# Reading a nanobody interface against an archaeal thioredoxin

The target is a thioredoxin family protein from a Thermoplasmata archaeon, possibly one domain of it.

Target sequence: MEKWGAEAFQGNRLDRPGDWGICFLADWCPFCRAYVRVFKKLDGAAPFPLAIADVTDLDSPLWDSFHIDVVPTLVAFRDGKAIWRKDGERMVGLTARDLDELRKALAR

The site combines helical residues (Pro30, Phe31, Trp63, Asp64) with loop residues (Trp28, Cys29, Leu58, His67 through Val71, Arg90).

Starting nanobody, numbered sequentially: QVQLVESGGGLVRTGGSLRLSCAASGSDSSIGRVKWYRQAPGLQREWIATILSNGYVKYASSVEGRFTGSRENEETVYLYLNNLEPEDTAVYYCEVYIRGLEEKYWGQGTQVTVSS

Co-folded model of the target and the binder:
């Protein structure tokens, strides 16, 4: 599973064609550490590729470009455009169900 | 229409404590991510803490264990400063994302002075 920085993006757009499930993660966040294991397990199950957007650096422009208020945050991209998003919930973060919702968004 | 106000600064002796607040005023706005900075005269601005909208706080190593950030509600966050030292003397600022407006705001700052 690839791990990308801001160089993979142009403003609020992914600089790649096709469908992608991308999770914004920071190494210092406990909910991100818990979710990365779940996210990696589901990589082979999704009909589209998955990647990690690394926002460990609090100075990363991704925090502003995507208006990130919390990590982890899961986003569906289609041909560079964000078409669905789920911010991690208090005390929970993200779950495998959130990836299922992302898959449904991209099925349309 | 949104105004951001830092408050709670003051003069305190070494070992003392203060509670700083960062409050947004204006209708229909809620605070998202908050960054706390401080700046002593003649020095560069120093990042000290980031409070995420879910309440998680990442601290700079210089203040970890002594400072505690928290969210009071959708419009107010606090920074508790404990075991203050003269080196903590600075003007403290919050930088705030207002959810829904996708805009960043800065306050005028609040002065913290720690005497020996």
């Amino acid at each position: 599973m690839e791990k990308w920085g801001a160089e993979a993006f142009q403003g609020n757009r992914l600089d790649r064609p096709g469908d992608w499930g991308i999770c914004f993660l920071a190494d210092w966040c406990p909910f991100c550490r818990a979710y990365v294991r779940v996210f990696k397990k589901l990589d082979g199950a999704a009909p589209f590729p998955l990647a990690i957007a690394d926002v460990t650096d609090l100075d990363s422009p991704l925090w502003d470009s995507f208006h990130i208020d919390v990590v982890p945050t899961l986003v569906a991209f289609r041909d560079g455009k964000a078409i669905w998003r789920k911010d991690g919930e208090r005390m929970v973060g993200l779950t495998a169900r959130d990836l299922d919702e992302l898959r449904k968004a991209l099925a349309r | 229409q949104v105004q951001l106000v830092e408050s709670g600064g003051g003069l305190v002796r070494t070992g003392g404590s203060l509670r700083l607040s960062c409050a947004a005023s204006g209708s229909d706005s809620s605070i998202g991510r908050v960054k706390w900075y401080r700046q002593a005269p003649g020095l560069q601005r120093e990042w000290i803490a980031t409070i995420l909208s879910n309440g998680y706080v990442k601290y700079a190593s210089s203040v970890e264990g002594r400072f505690t950030g928290s969210r009071e509600n959708e419009e107010t966050v606090y920074l508790y400063l404990n075991n203050l030292e003269p080196e903590d003397t600075a003007v403290y600022y919050c930088e705030v994302y207002i959810r829904g407006l996708e805009e960043k705001y800065w306050g005028q700052g609040t002065q913290v002075t720690v005497s020996s």

Every complex here is modeled, so structures and binding outcomes are predictions rather than measurements. Edits always change the binder, starting from the current lead, the best design so far.

## Variant 1

Q: Binder Glu102, in CDR3, rests against target His67. Is asparagine in its place predicted to hold the target more firmly?

A: No, about as firmly, so the lead stands. Asparagine keeps the contact, suggesting that the charge is dispensable.

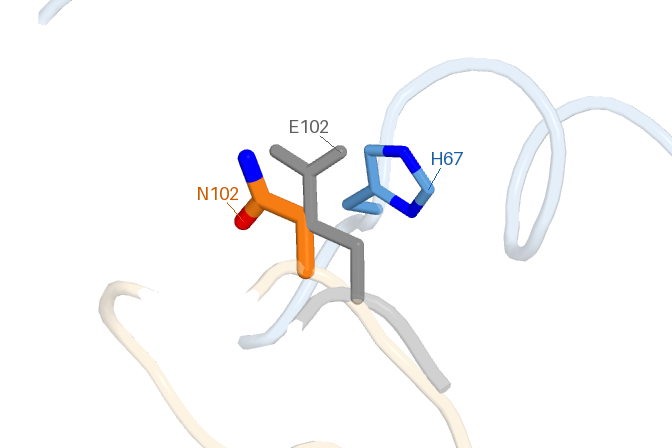
Asparagine (orange) in place of Glu102 (gray), beside target His67 (blue). Throughout, dashed lines are the polar contacts of just the one model drawn; the text follows the consensus of the predictions, so the two can differ.

## Variant 2

Q: Binder Tyr56, in CDR2, lies against target Trp28 and Pro30 and hydrogen-bonds to Trp28's backbone. What's the verdict on serine here?

A: Unfavorable: weaker predicted binding, with no reliable pose. Serine keeps a hydroxyl but probably lacks the reach and ring surface needed.

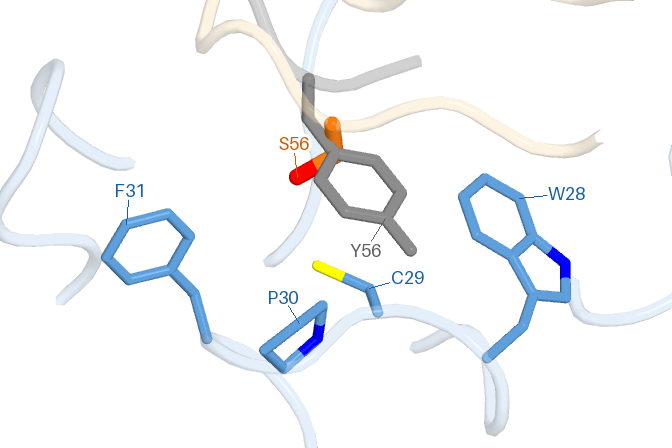
Serine in place of Tyr56, near target Trp28 and Pro30.

## Variant 3

Q: Binder Arg33, in CDR1, salt-bridges target Asp64, contacts Trp63 and Asp69, and hydrogen-bonds to the Trp63 and Ile68 backbones. Binder Lys58, in CDR2, touches target Trp28 and Leu58. How does lysine in place of Arg33, with glycine in place of Lys58, stack up?

A: Behind the current lead in predicted binding, its placement uncertain. Lysine offers fewer hydrogen-bond donors and glycine no side chain; either could be responsible.

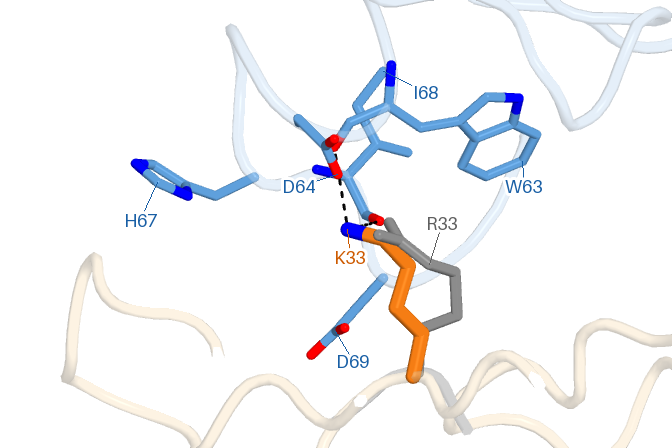
Lysine in place of Arg33, near target Trp63, Asp64 and Asp69.

## Variant 4

Q: Is aspartate in place of binder Glu102, the neighbor of target His67, favorable or unfavorable?

A: Neither; the prediction looks neutral. Aspartate touches and hydrogen-bonds to His67, and binder Tyr97 also meets that ring, but these additions bring no clear gain.

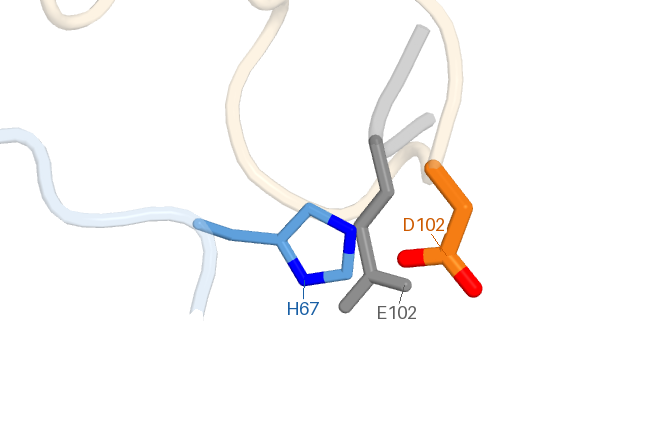
Aspartate in place of Glu102, beside target His67.

## Variant 5

Q: Binder Tyr56 covers target Trp28 and Pro30, while Tyr97, in CDR3, hydrogen-bonds to target Asp64. Arginine in place of Tyr56, with phenylalanine in place of Tyr97, would impair recognition. True?

A: True, predicted recognition is severely impaired, and no dependable pose emerges. Losing the Tyr56 ring is a plausible cause, though Tyr97's hydroxyl disappears too.

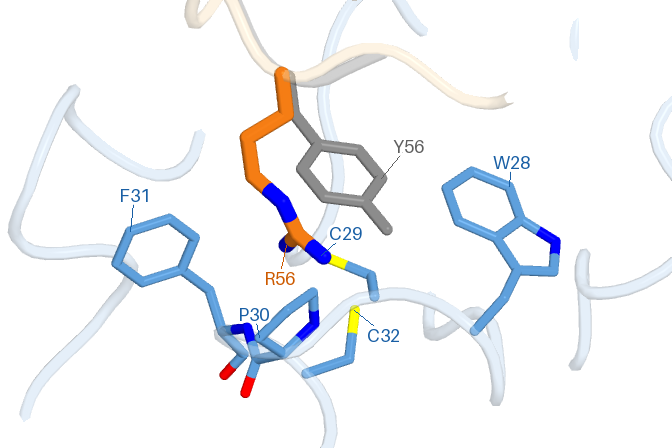
Arginine in place of Tyr56, overlaid on the earlier pose near target Trp28 and Pro30.

## Variant 6

Q: Binder Arg33 pairs with target Asp64, and Ser53, in CDR2, touches Asp69 and hydrogen-bonds to its backbone. Does glutamate in place of Arg33, with asparagine in place of Ser53, tighten the predicted hold?

A: No, it is far looser, and the model cannot place the binder confidently. Glutamate probably repels the target's aspartates; asparagine's share is unknown.

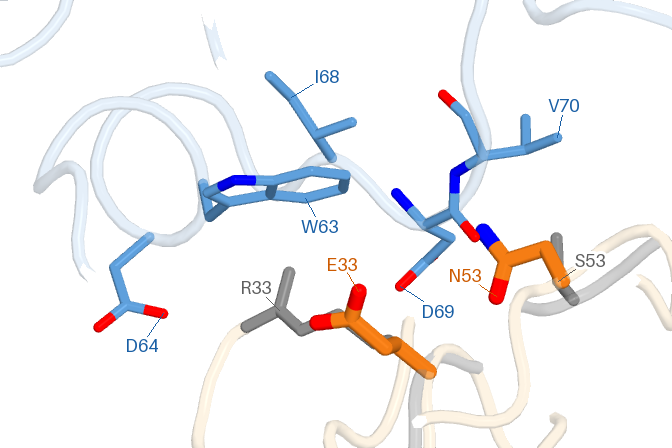
Glutamate and asparagine in place of Arg33 and Ser53, overlaid on the earlier pose near target Asp64 and Asp69.

## Variant 7

Q: Binder Thr50, in CDR2, only grazes target Leu58. What's the verdict on glycine here?

A: Unfavorable: weaker predicted binding and an uncertain pose. Removing the side chain may leave a gap or loosen the binder's strand.

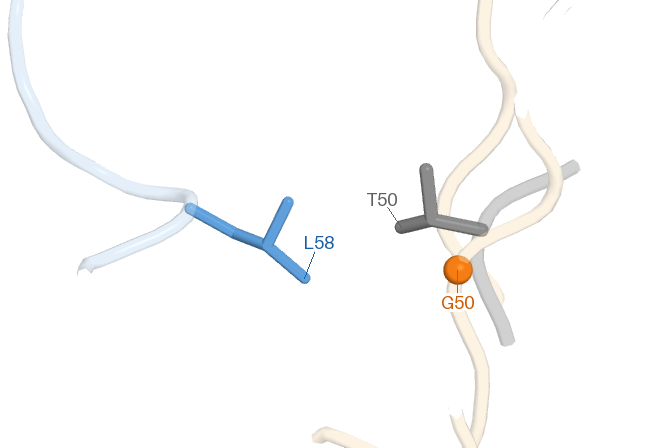
Glycine in place of Thr50, near target Leu58.

## Variant 8

Q: How does asparagine alone in place of binder Arg33, the partner of target Asp64, compare with the current lead?

A: Far behind in predicted binding, without a trustworthy pose. This isolates position 33: a short, neutral amide apparently cannot replace arginine's reach and charge.

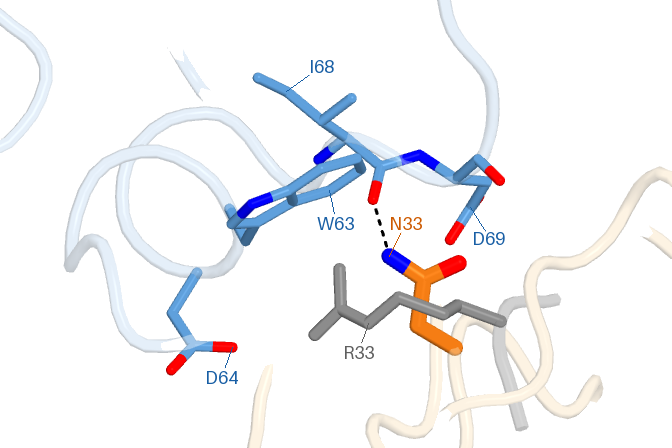
Asparagine in place of Arg33, near target Trp63, Asp64, Ile68 and Asp69.

## Variant 9

Q: Is valine in place of binder Thr50, at the edge of target Leu58, favorable or unfavorable?

A: Favorable in the prediction, and it becomes the current lead. Valine packs against Leu58, while binder Tyr97 trades its Asp64 hydrogen bond for contact with His67. Swapping a hydroxyl for a methyl probably suits the nonpolar leucine.

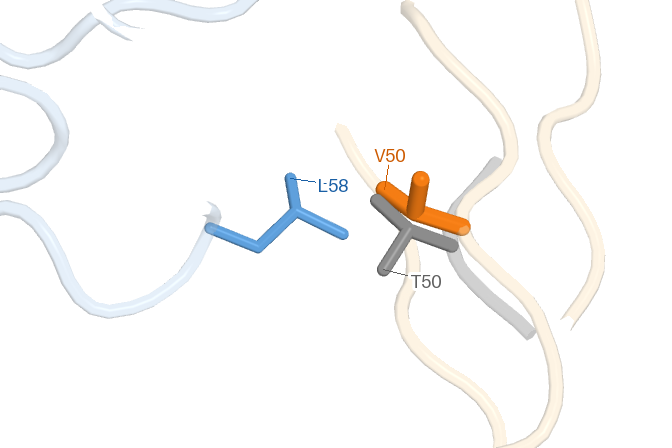
Valine in place of Thr50, beside target Leu58.

## Variant 10

Q: Binder Gly55, in CDR2, brushes target Arg90. Aspartate in its place would impair recognition. True?

A: Not true; predicted recognition stays steady, and the lead is unchanged. Aspartate salt-bridges Arg90, and binder Tyr97 regains its bond to Asp64. The cost of stripping water from these groups may cancel the benefit.

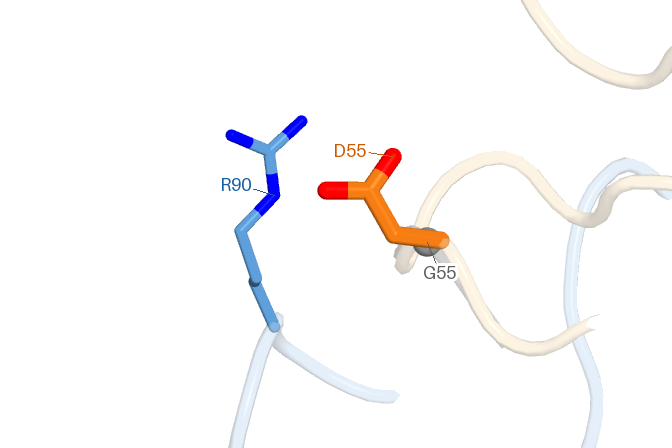
Aspartate in place of Gly55, beside target Arg90.

## Variant 11

Q: Binder Arg33 still pairs with target Asp64; in the current lead, Tyr97 touches His67 and Asp69 and hydrogen-bonds to His67. Does glutamate in place of Arg33, with phenylalanine in place of Tyr97, bind more firmly?

A: No, much less firmly by prediction, with no settled pose. Charge reversal is the likely culprit, although phenylalanine is never tested alone.

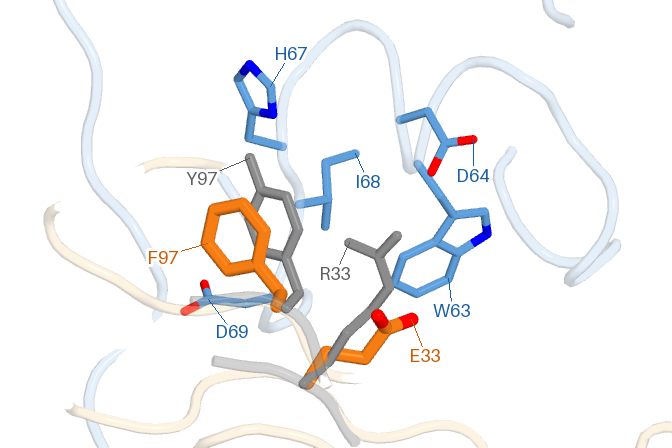
Glutamate and phenylalanine in place of Arg33 and Tyr97, near target Asp64, His67 and Asp69.

## Variant 12

Q: Binder Gly32, in CDR1, skims target Asp69, and Leu52, in CDR2, nestles against Trp28, Trp63 and Val70. What's the verdict on alanine in place of Gly32 with valine in place of Leu52?

A: Strongly unfavorable: much weaker predicted binding and a doubtful placement. Valine may fall short of the tryptophans, or alanine may distort its loop.

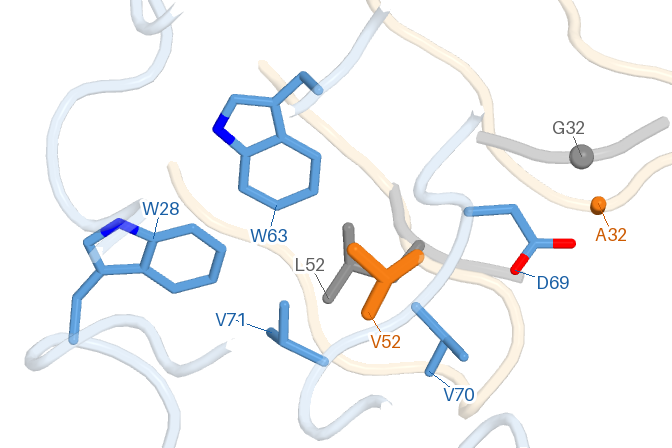
Alanine and valine in place of Gly32 and Leu52, near target Trp28, Trp63 and Asp69.

## Variant 13

Q: Binder Ser53 touches target Asp69 and bonds to its backbone through both side chain and main chain. How does glycine here stack up?

A: Ahead in predicted binding, making it the current lead. Only the main-chain bond remains, while binder Arg33 stops packing on Asp69 and Leu52 leaves Val70. These losses do not explain the gain; perhaps glycine relaxes the loop.

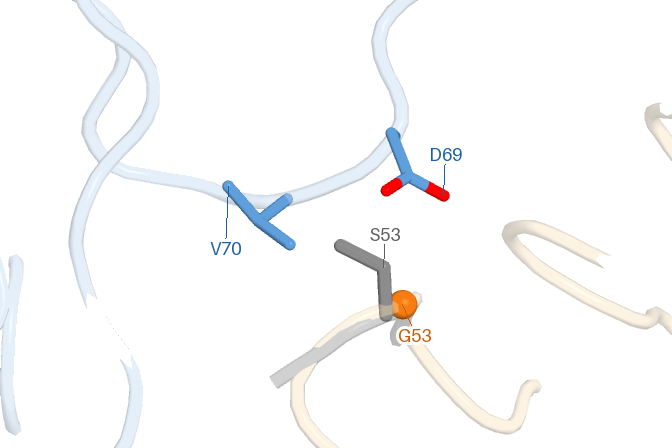
Glycine in place of Ser53, near target Asp69 and Val70.

## Variant 14

Q: Binder Tyr97 contacts target His67 and Asp69, and Glu102 contacts His67. Is leucine in place of Tyr97, with asparagine in place of Glu102, favorable or unfavorable?

A: Favorable in the prediction, and both edits join the current lead. The contacts persist, Asn102 adds a backbone hydrogen bond to His67, and binder Arg33 again packs on Asp69. Asparagine alone was neutral earlier, hinting that leucine fits better, but the two may cooperate.

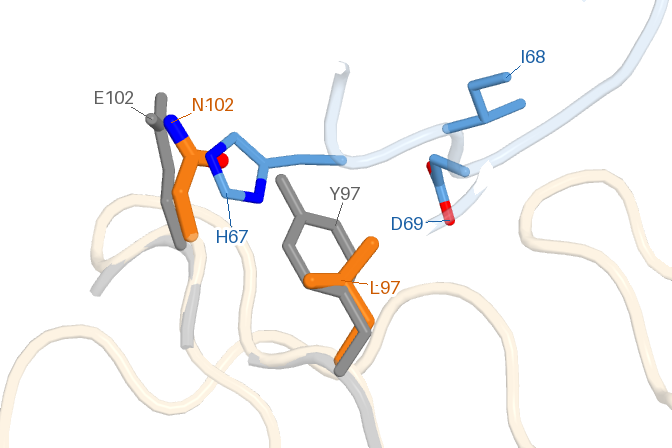
Leucine and asparagine in place of Tyr97 and Glu102, near target His67 and Asp69.

## Variant 15

Q: Binder Leu52 lies against target Trp28 and Trp63, and Leu97 against His67 and Asp69. Isoleucine in place of both would impair recognition. True?

A: True, predicted recognition falls sharply. Ile52 exchanges the tryptophans for Val70, Ile97 keeps only His67, and binder Lys58 loses target Leu58. Branching nearer the backbone probably fits poorly at one or both positions.

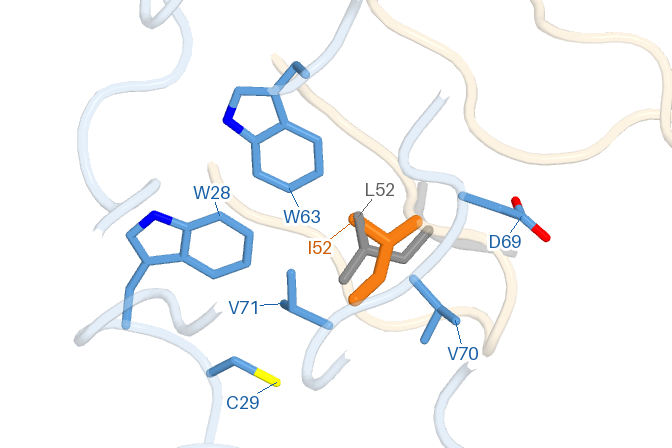
Isoleucine in place of Leu52, near target Trp28, Trp63 and Val70.

## Variant 16

Q: Binder Lys58 rests on target Trp28 and Leu58. Is tyrosine in its place expected to hold the target more firmly?

A: No, less firmly, so it is dropped. Tyrosine keeps those contacts, but binder Glu95 now sits near target Asp64. Repulsion between these acids may contribute.

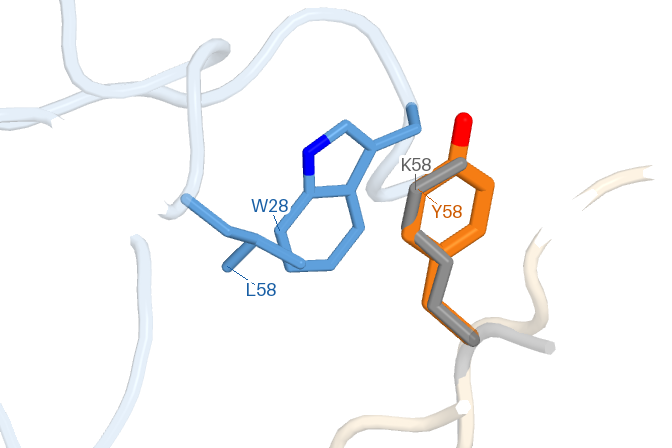
Tyrosine in place of Lys58, near target Trp28 and Leu58.

## The resulting design

Variant 14 is the overall best, carrying Val50, Gly53, Leu97 and Asn102. It is predicted to bind far better than the start, with a moderately confident interface.

Final sequence: QVQLVESGGGLVRTGGSLRLSCAASGSDSSIGRVKWYRQAPGLQREWIAVILGNGYVKYASSVEGRFTGSRENEETVYLYLNNLEPEDTAVYYCEVLIRGLNEKYWGQGTQVTVSS

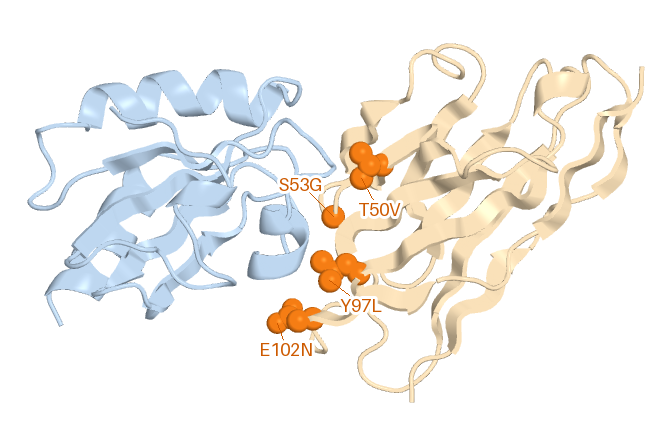
The final complex, with target pale blue, binder pale orange and side chains differing from the start as orange spheres.

## What this target wants

The predictions favor positive charge facing the target's acids: binder Arg33 and Lys104 pair with Asp64, and Arg99 with Asp69. Of these, only Arg33 is tested, and every variant replacing it falls behind.

They also favor well-shaped packing: binder Tyr56 on target Trp28 and Pro30, Leu52 against the tryptophans, Val50 on Leu58, and Lys58 across Trp28 and Leu58. Glycine suits binder position 53, and Leu97 with Asn102 suits the target's His67 region.

The models argue against shortening or reversing Arg33, removing Tyr56's ring, emptying position 50 or putting tyrosine at 58, and they cast doubt on valine or isoleucine at 52. Extra polar bonds from aspartate at 55 or 102 bring no clear predicted gain.